Interviewer: We're looking at an 85-residue minibinder against a putative zinc-binding protein from Synergistales. These are the chains, each numbered from its first residue.
Target: MSVHCGCGCEGGAPKIIFCCAGAADIGATAYGAARKLTEEGYGSLACLALVGAGSEGLILSARFAGKVLAMDGCPLDCTRKMLEKAGIENFEHFRLTDVGMKKGECPPTEENIEKAAAEGRTLLAAGK
Starting binder: GRRRVFRNILNVIIMVVVKYEIDDEETFNAMRALNKMIKSGKVDEEYADITLRALRKLKRMLEDQGDRYYARRVSDAIRELERLR

Folding the sequences together gives this model.
């Protein structure tokens, strides 16, 4: 599946999305939202586990990207912490719990995925 | 300008690295070489050579994968960089 921007304004640097890898329902919702944002062309979801494993390719990509979005399910902030440990410090961040979602009550339904995606979309579309 | 060409090439490499999870030192060295040319605004012959070798390698991989979109993007990048030399 190739990312395609049909507007011709994509001359900007790529936008990269990392998200929660947790097993809880809210983690699955975060992943669903990240997938949706990628399919919509707002950015490209990349593997957080590879960052944790020390992937130089993803670390350089994140460093040189136009924007990085870190999506966490809850206040444990695993995504943020892993990026920071890898030396990636300049990224947008939000938690699904901060937009009214609750662990254990956040199955990856289309409604919950869209709610999370809407916040991510705002951050990816902003001029920062 | 020269900086925009270097940035566009780096952007293409980033997109390929993310999509295919590239784990290749030549590609990483090209990313670093491009970043240095972006900062200086000058074509450095050694950095351009490093970049071209990586782009040609990526082009072959993309053709083998059947990825016509990114193979074309990489071919365009090669042409643009060779034009600047």
């Amino acid at each position: 599946m190739s990312v395609h921007c049909g507007c011709g304004c994509e001359g900007g640097a790529p936008k990269i999305i990392f998200c929660c890898a947790g097993a809880a329902d809210i983690g699955a919702t975060a992943y669903g939202a990240a997938r949706k944002l990628t399919e919509e062309g707002y950015g490209s979801l990349a593997c957080l586990a590879l960052v944790g494993a020390g992937s130089e390719g993803l670390i350089l990509s994140a460093r040189f990207a136009g924007k990085v979005l870190a999506m966490d399910g809850c206040p444990l902030d695993c995504t943020r912490k892993m990026l920071e440990k890898a030396g990636i410090e300049n990224f947008e961040h939000f938690r699904l719990t901060d937009v009214g979602m609750k662990k254990g009550e956040c199955p990856p339904t289309e409604e919950n995925i869209e709610k999370a995606a809407a916040e991510g979309r705002t951050l990816l579309a902003a001029g920062k | 300008g020269r900086r925009r060409v270097f940035r566009n090439i780096l952007n293409v490499i980033i997109m390929v690295v993310v999509k295919y999870e590239i784990d290749d030192e030549e590609t990483f060295n090209a990313m670093r070489a491009l970043n240095k040319m972006i900062k200086s605004g000058k074509v450095d012959e050694e950095y351009a050579d490093i970049t071209l070798r990586a782009l040609r390698k990526l082009k072959r991989m993309l053709e083998d994968q059947g990825d016509r979109y990114y193979a074309r993007r990489v071919s365009d990048a090669i042409r643009e960089l060779e034009r600047l030399r």
How does the starting design sit?

Designer: Two binder helices do most of the work. On helix 1, L10 and I14 lie against the target's F64, I14 also meets P14 and S61, N11 rests on A13 and P14, and V18 reaches I16. On helix 2, F28 covers the target's E56, G57 and L60, M31 meets L60 and F64, and R32 forms a salt bridge with E56. In the loop between the helices, E21 touches L50. Structures and outcomes alike are computed, not measured, so real binding could differ from what the models predict. Each step is tried on the parent, the best design so far, and replaces it only if predicted to be better.

Interviewer: My supervisor wants this checked: is the V17I + M31I version, with one mutation on each of those helices, predicted to bind better than the parent?

Designer: No, it's predicted to be a much poorer binder, so the parent stays. I17 still touches the target's G57, but I31 keeps only F64 where M31 also reached L60. Isoleucine is branched and shorter than methionine, which may explain the lost reach. The mutations come together, so neither can be blamed alone.

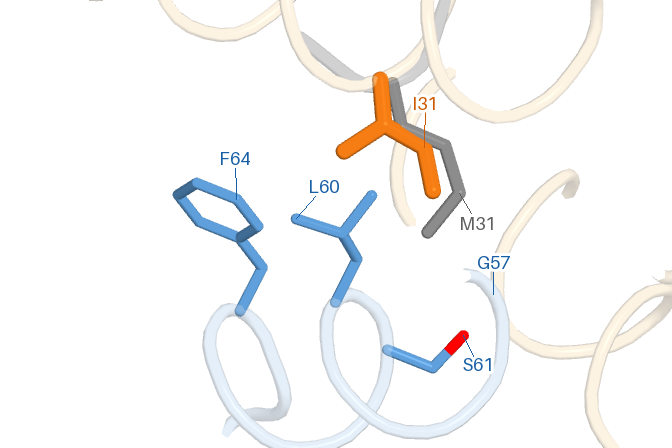
Close-up of M31I beside the target's G57, L60, S61 and F64, with the old side chain gray, the new one orange and the target blue. Only one of the repeated predictions is pictured each time, with dashes for its possible hydrogen bonds; the discussion ignores those that don't recur across predictions.

Interviewer: Is binding preserved with F28R + N35H, both on helix 2?

Designer: Preserved and improved, by prediction. Both mutations carry forward into a new parent. R28 still lies over the target's E56, G57 and L60, and H35 still meets F64. The visible gain is nearby: binder D23, in the loop, now touches S55 and hydrogen-bonds to the backbone of E56 and G57. Arginine's positive charge should also suit a site beside acidic E56, though the two mutations aren't separated.

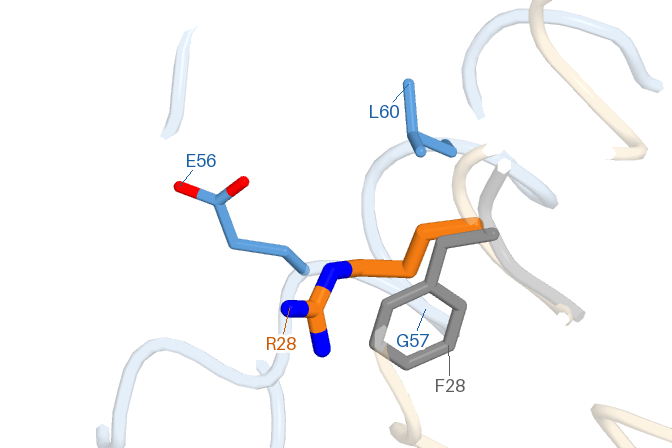
Close-up of F28R with the target's E56, G57 and L60.

Interviewer: Is N11V + M31F, on helices 1 and 2, expected to keep, gain or lose binding?

Designer: Likely to lose a great deal of it, so it's dropped. V11 still rests on the target's A13 and P14 but gives up N11's hydrogen bond to the backbone of G12, which valine's nonpolar side chain can't make. F31 keeps L60 and F64 and trades G57 for S61. R28 gains a salt bridge with E56, yet that doesn't rescue the prediction.

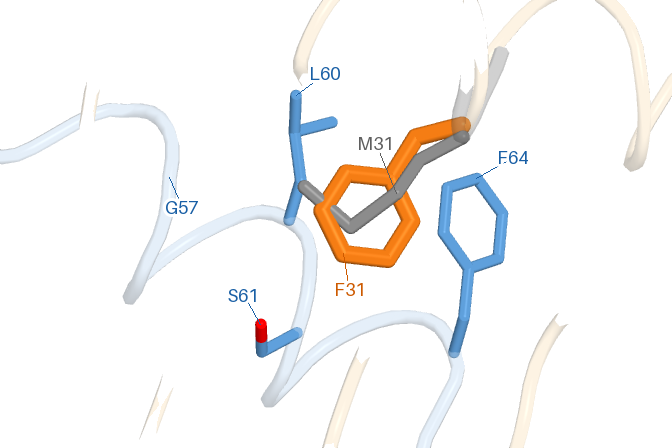
Close-up of M31F with the target's G57, L60, S61 and F64.

Interviewer: If we introduce E21K + D23E, both in the loop between the helices, should we expect improvement?

Designer: No, expect a steep decline. K21 stays against the target's L50, so that contact explains nothing. E23 keeps S55 and the bond to the backbone of G57, and adds a hydrogen bond to S55, but loses the one to the backbone of E56. Glutamate has the same charge as aspartate on a longer side chain, so length may matter here. R32 also loses its salt bridge with E56.

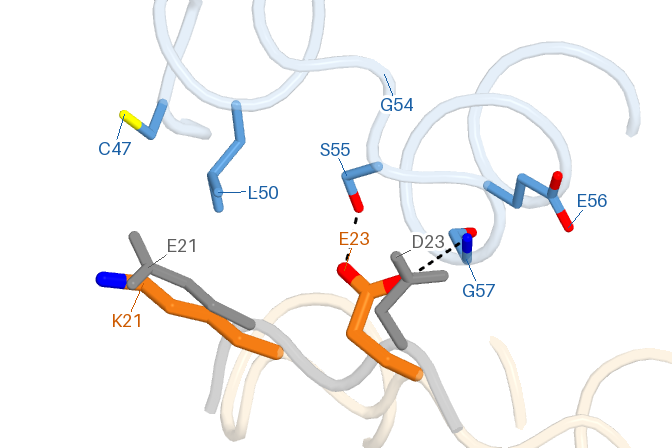
Close-up of E21K and D23E with the target's C47, L50, G54, S55, E56 and G57.

Interviewer: Next, N11Q on helix 1 with D23Q in the loop. Is this predicted to be a better binder than the parent?

Designer: No, a much poorer one. Q11 still rests on the target's A13 and P14 but loses the hydrogen bond to the backbone of G12. Q23 bonds to S55 and gives up the backbone of both E56 and G57. Glutamine is polar but longer than either original residue, so polarity alone doesn't seem to be enough.

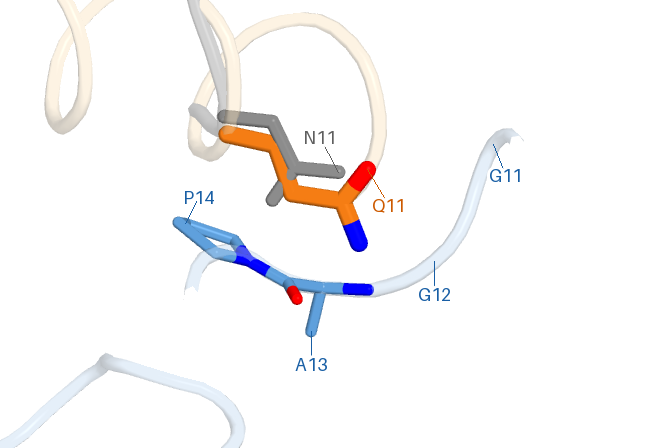
Close-up of N11Q with the target's G11, G12, A13 and P14.

Interviewer: Does V17A + R32Q, on helices 1 and 2, preserve binding?

Designer: No, it's predicted to be reduced. A17 loses the target's G57 and only grazes S61, as a smaller side chain might. Q32 still covers L60 but, being uncharged, can't form the salt bridge with E56. R28 picks up a salt bridge with E56 instead, without making up the difference. The parent stands.

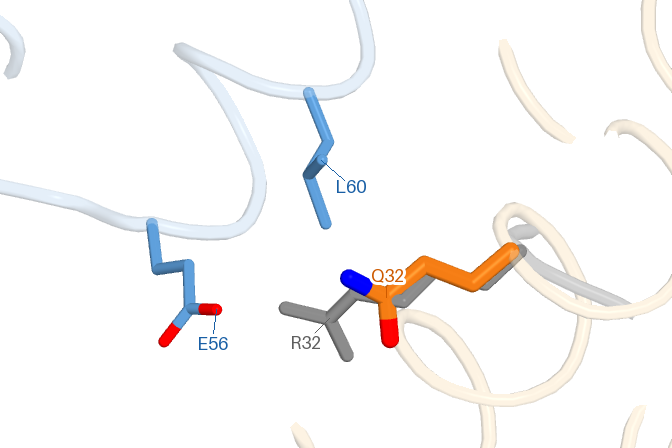
Close-up of R32Q with the target's E56 and L60.

Interviewer: I14F + H35Y puts an aromatic ring at position 14 on helix 1 and swaps another at 35 on helix 2. Keep, gain or lose?

Designer: Likely to lose binding, and by a wide margin. The model can't place this variant on the target with any confidence, so there are no new contacts to read. In the parent, I14 meets the target's P14, S61 and F64, and H35 meets F64. Both replacements are bulkier, so crowding is a reasonable guess, but only a guess.

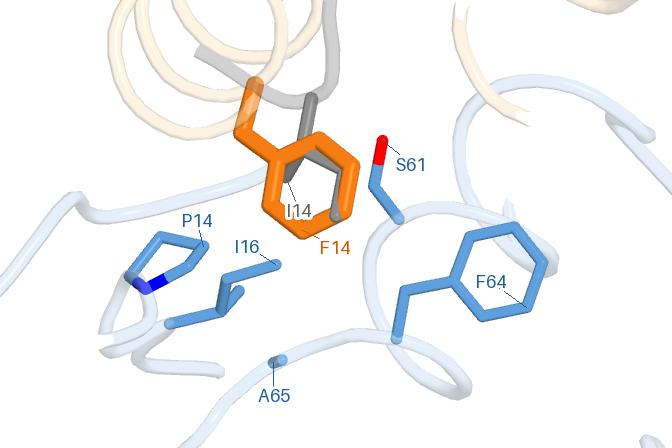
Close-up of I14F with the target's P14, I16, S61, F64 and A65.

Interviewer: Should we expect improvement from E21W in the loop plus Y69F on helix 4?

Designer: No, expect a decline. W21 still touches the target's L50, and F69 makes a marginal contact with C9 where Y69 had nothing steady. N11, which isn't mutated, loses A13. That's a small change, and the contacts don't really explain the result.

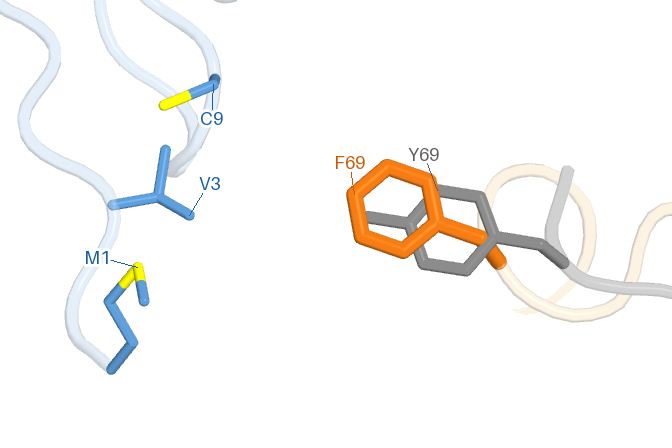
Close-up of Y69F with the target's M1, V3 and C9.

Interviewer: What about V17I on helix 1 with E21R in the loop: a better binder than the parent?

Designer: No, a poorer one, by prediction. I17 has only slight contact with the target's G57, L58 and S61, where V17 sits firmly on G57. The extra bulk may not settle well there. R21 keeps L50, and R28 gains a salt bridge with E56, so the loss isn't for want of charge pairing.

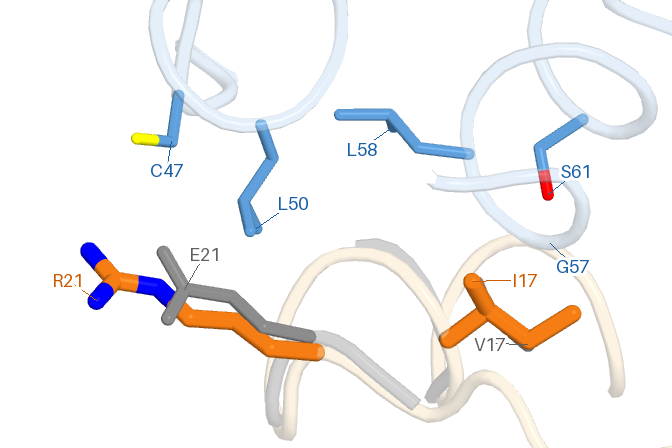
Close-up of V17I and E21R with the target's C47, L50, G57, L58 and S61.

Interviewer: Is binding preserved with R28N on helix 2 and A71V on helix 4?

Designer: Preserved and improved, according to the prediction. Both mutations are kept, giving a new parent. N28 holds the target's E56 and L60 and lets go of G57. V71, like A71, has no steady contact with the target. Asparagine is shorter than arginine and uncharged but still polar, which may be enough beside E56. The contacts don't show why it's better, and V71 could contribute indirectly.

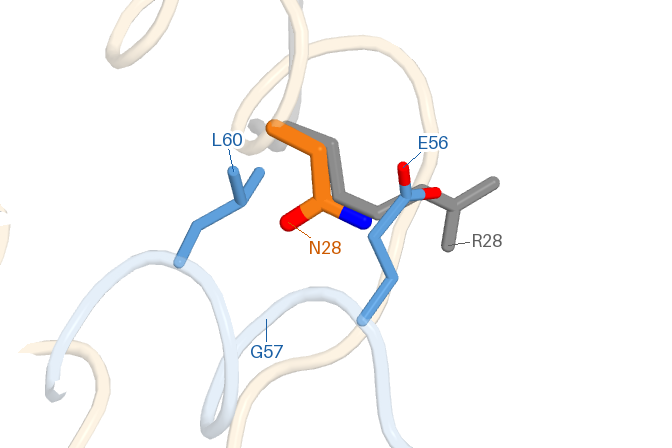
Close-up of R28N with the target's E56, G57 and L60.

Interviewer: On that parent, is M15I + V17S, both on helix 1, expected to keep, gain or lose binding?

Designer: Likely to lose it. I15 actually gains ground, touching the target's C7 and C9 as well as P14. S17 gives up G57 for a faint touch on S61, and N28 loses E56. Serine is small and polar, so it probably fills that spot less well than valine. The added contacts at 15 don't compensate.

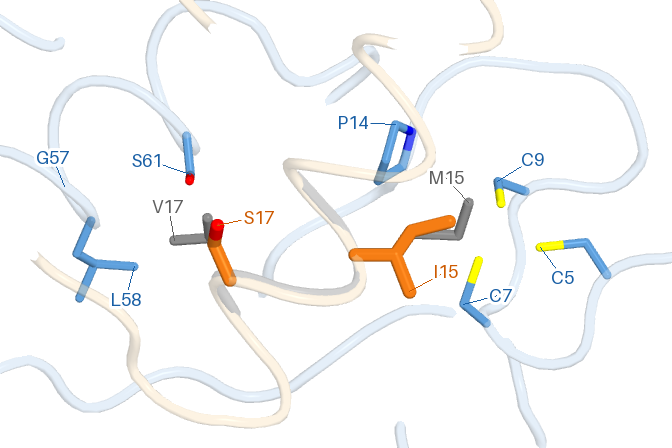
Close-up of M15I and V17S with the target's C5, C7, C9, P14, G57, L58 and S61.

Interviewer: If we introduce I14P + M31S, on helices 1 and 2, should the binder improve?

Designer: No, expect a severe decline. The model finds no dependable placement, so the contacts of I14 with the target's P14, S61 and F64, and of M31 with G57, L60 and F64, have no readable replacement. Proline tends to disrupt helices, and serine is far smaller than methionine; either could contribute.

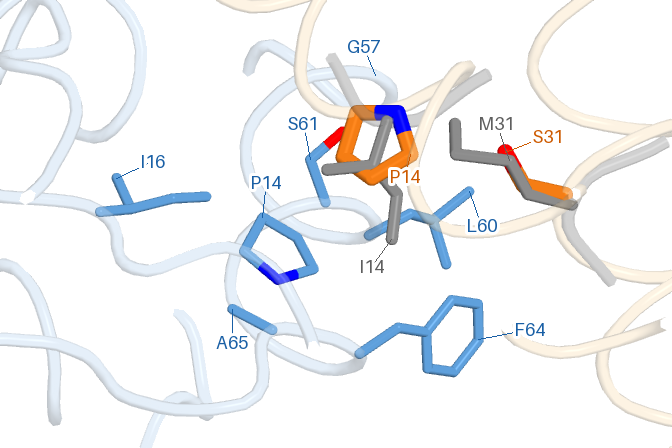
Close-up of I14P and M31S with the target's P14, I16, G57, L60, S61, F64 and A65.

Interviewer: N28T on helix 2 with R73Q on helix 4: is that predicted to beat the parent?

Designer: No, it's the poorer binder. T28 keeps the target's E56 but loses L60, and Q73 drops the light contact R73 had with C7 and G8. Around them, V17 loses G57, M31 loses F64, and D23 swaps its bond to the backbone of G57 for one to S55. Threonine is polar too, so polarity alone doesn't seem to make position 28 work.

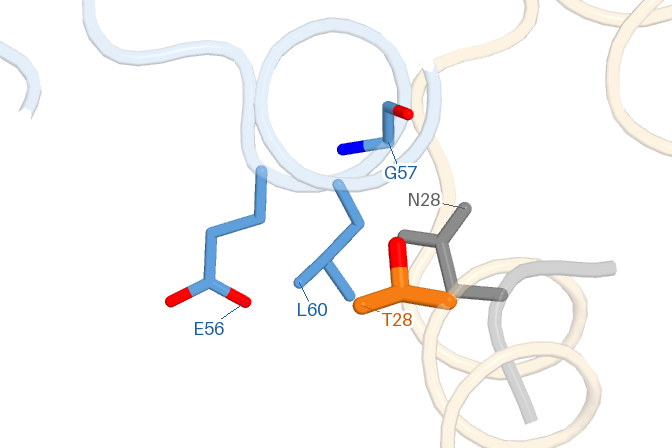
Close-up of N28T with the target's E56, G57 and L60.

Interviewer: Does R7S + N8Y, near the start of helix 1, preserve binding?

Designer: Yes, essentially preserved, by prediction. With no gain, the parent stays. S7 loses R7's hydrogen bond to the backbone of the target's F64, and position 8 has no steady contact before or after. That bond therefore looks dispensable, unless Y8 offsets its loss in some way the contacts don't show.

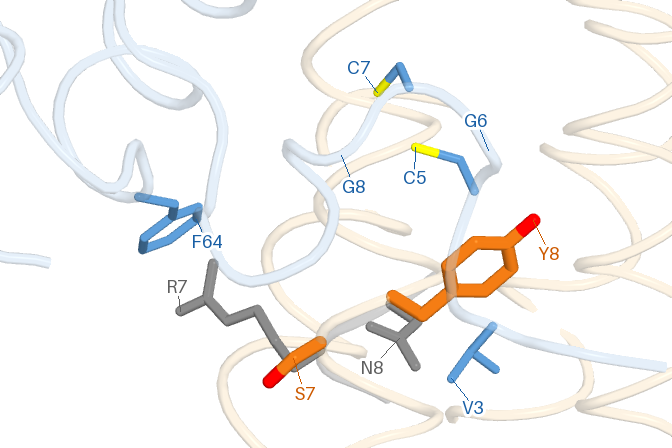
Close-up of R7S and N8Y with the target's V3, C5, G6, C7, G8 and F64.

Interviewer: I14T + R32P, one on each main helix: keep, gain or lose?

Designer: Likely to lose binding heavily. T14 keeps the target's P14 and S61 but not F64. P32 still touches L60 but has no charge to pair with E56, and proline is a poor fit within a helix. New hydrogen bonds from N11 to the backbone of G12 and from N28 to the backbone of G57 don't offset this.

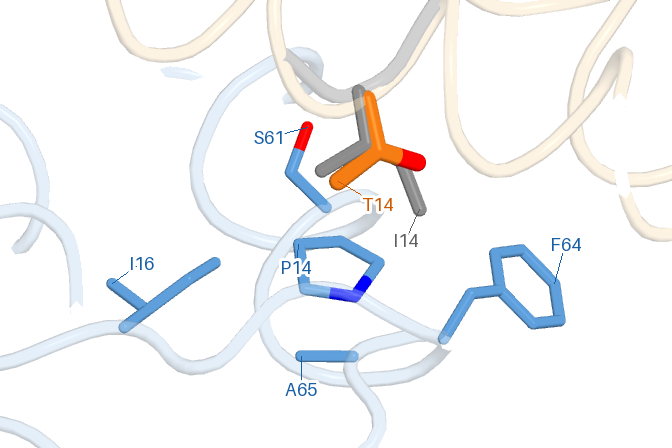
Close-up of I14T with the target's P14, I16, S61, F64 and A65.

Interviewer: Should we expect improvement from I14L + V18H, both on helix 1?

Designer: No, expect a sharp decline. L14 keeps all three of I14's contacts, the target's P14, S61 and F64. H18 keeps I16 and adds S44 and A46. On contacts alone this looks sound, so they don't explain the loss. One possibility is that a bulkier, more polar histidine suits the spot by I16 less well than valine.

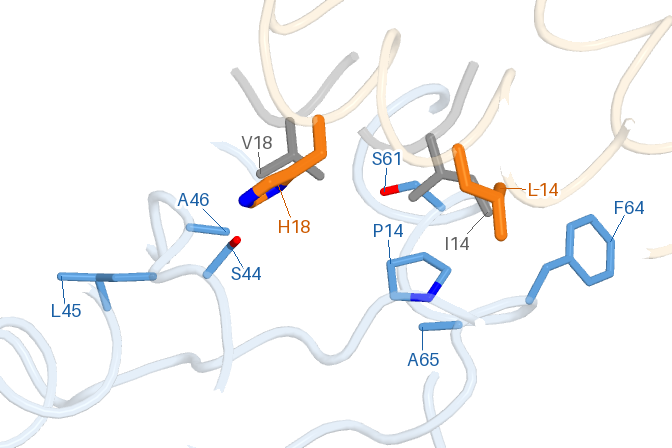
Close-up of I14L and V18H with the target's P14, S44, L45, A46, S61, F64 and A65.

Interviewer: I14N on helix 1 with N28L on helix 2: a better binder than the parent?

Designer: No, a much poorer one, by prediction. N14 keeps the target's P14 and S61 and hydrogen-bonds to S61 and to the backbone of S61 and F64. L28 covers E56, G57 and L60. Yet the whole binder shifts on the target, and V17 loses G57 while N11 loses P14. Putting a polar residue at 14 and a greasy one at 28 may reverse what each spot prefers.

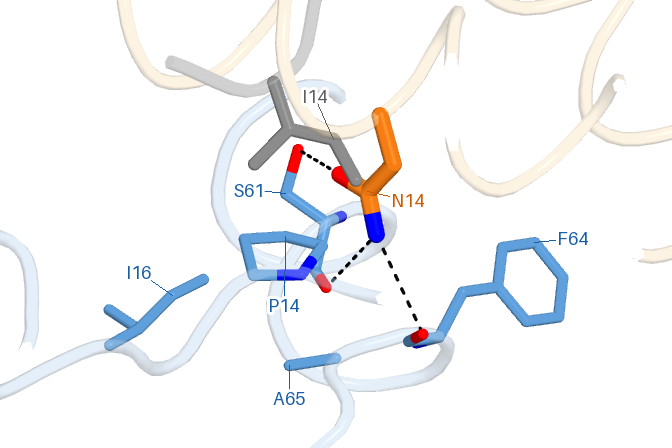
Close-up of I14N with the target's P14, I16, S61, F64 and A65.

Interviewer: Is binding preserved with I14V on helix 1 and E21Q in the loop?

Designer: No, it's predicted to be reduced. V14 holds the target's P14 and S61 but no longer reaches F64, plausibly because valine is slightly smaller than isoleucine. Q21 keeps L50, while R32 loses L60. The parent remains.

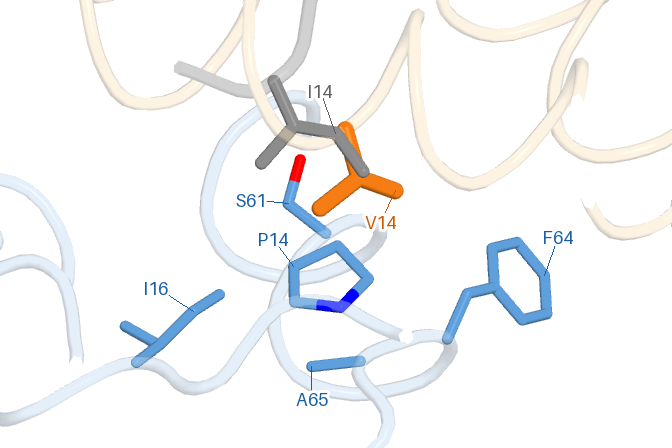
Close-up of I14V with the target's P14, I16, S61, F64 and A65.

Interviewer: And N28S + M31S, both on helix 2: keep, gain or lose?

Designer: Likely to lose binding by a large margin. S28 keeps the target's E56 but not L60, and S31 keeps F64 but not G57 or L60. Serine is smaller than either original residue, so the simplest reading is that L60 is left poorly covered. D23's new hydrogen bond to S55 doesn't make up for it.

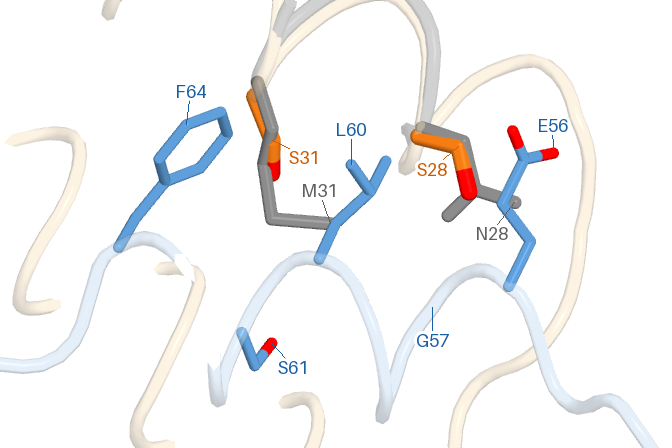
Close-up of N28S and M31S with the target's E56, G57, L60, S61 and F64.

Interviewer: So which design stands as the overall best?

Designer: The parent from the R28N + A71V step. Against the starting binder it carries F28N, N35H and A71V, and it's predicted to be far better.
Final binder: GRRRVFRNILNVIIMVVVKYEIDDEETNNAMRALHKMIKSGKVDEEYADITLRALRKLKRMLEDQGDRYYVRRVSDAIRELERLR

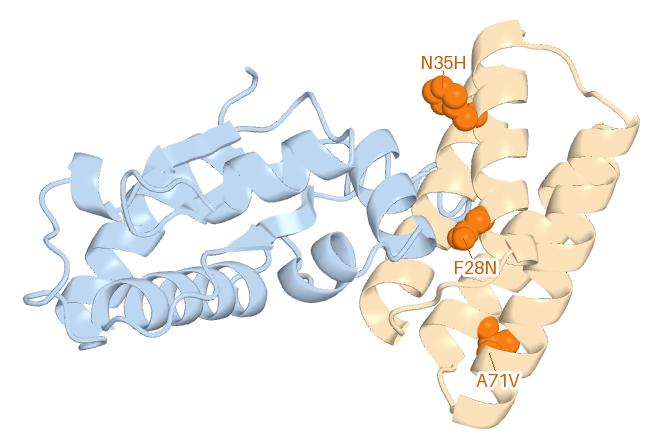
The whole final complex, target pale blue and binder pale orange, with the side chains that differ from the start shown as orange spheres.

Interviewer: What does this target want from a binder?

Designer: The predictions favor a snug nonpolar core with well-chosen polar residues around it. Position 14 wants isoleucine against the target's P14, S61 and F64: phenylalanine, proline, threonine, leucine, asparagine and valine all come out worse, though always alongside a second mutation. Position 31 wants methionine, long and flexible, over G57, L60 and F64; isoleucine, phenylalanine and serine all accompany large losses. Position 17 favors valine on G57 over isoleucine, alanine or serine.

Around that core, D23 suits the backbone of E56 and G57, and neither glutamate nor glutamine replaces it well. N11 beside A13 and P14 is favored over valine or glutamine. R32 pairs its charge with E56, and both variants that remove it do worse. Position 28 does best with asparagine, touching E56 and L60; threonine and serine lose L60, and leucine fares badly in its pairing. Histidine at 35 arrives in a winning pair, and tyrosine there in a losing one.

E21 is best left alone, though its contact with L50 survives every replacement and doesn't say why. Position 7 looks more forgiving. Avoid proline within the contact helices, shrinking the side chains that cover L60 and F64, and assuming that an extra hydrogen bond or salt bridge will pay for a poorer fit. Most of these mutations were tried in pairs, so treat each single-position lesson as a strong hint, not proof.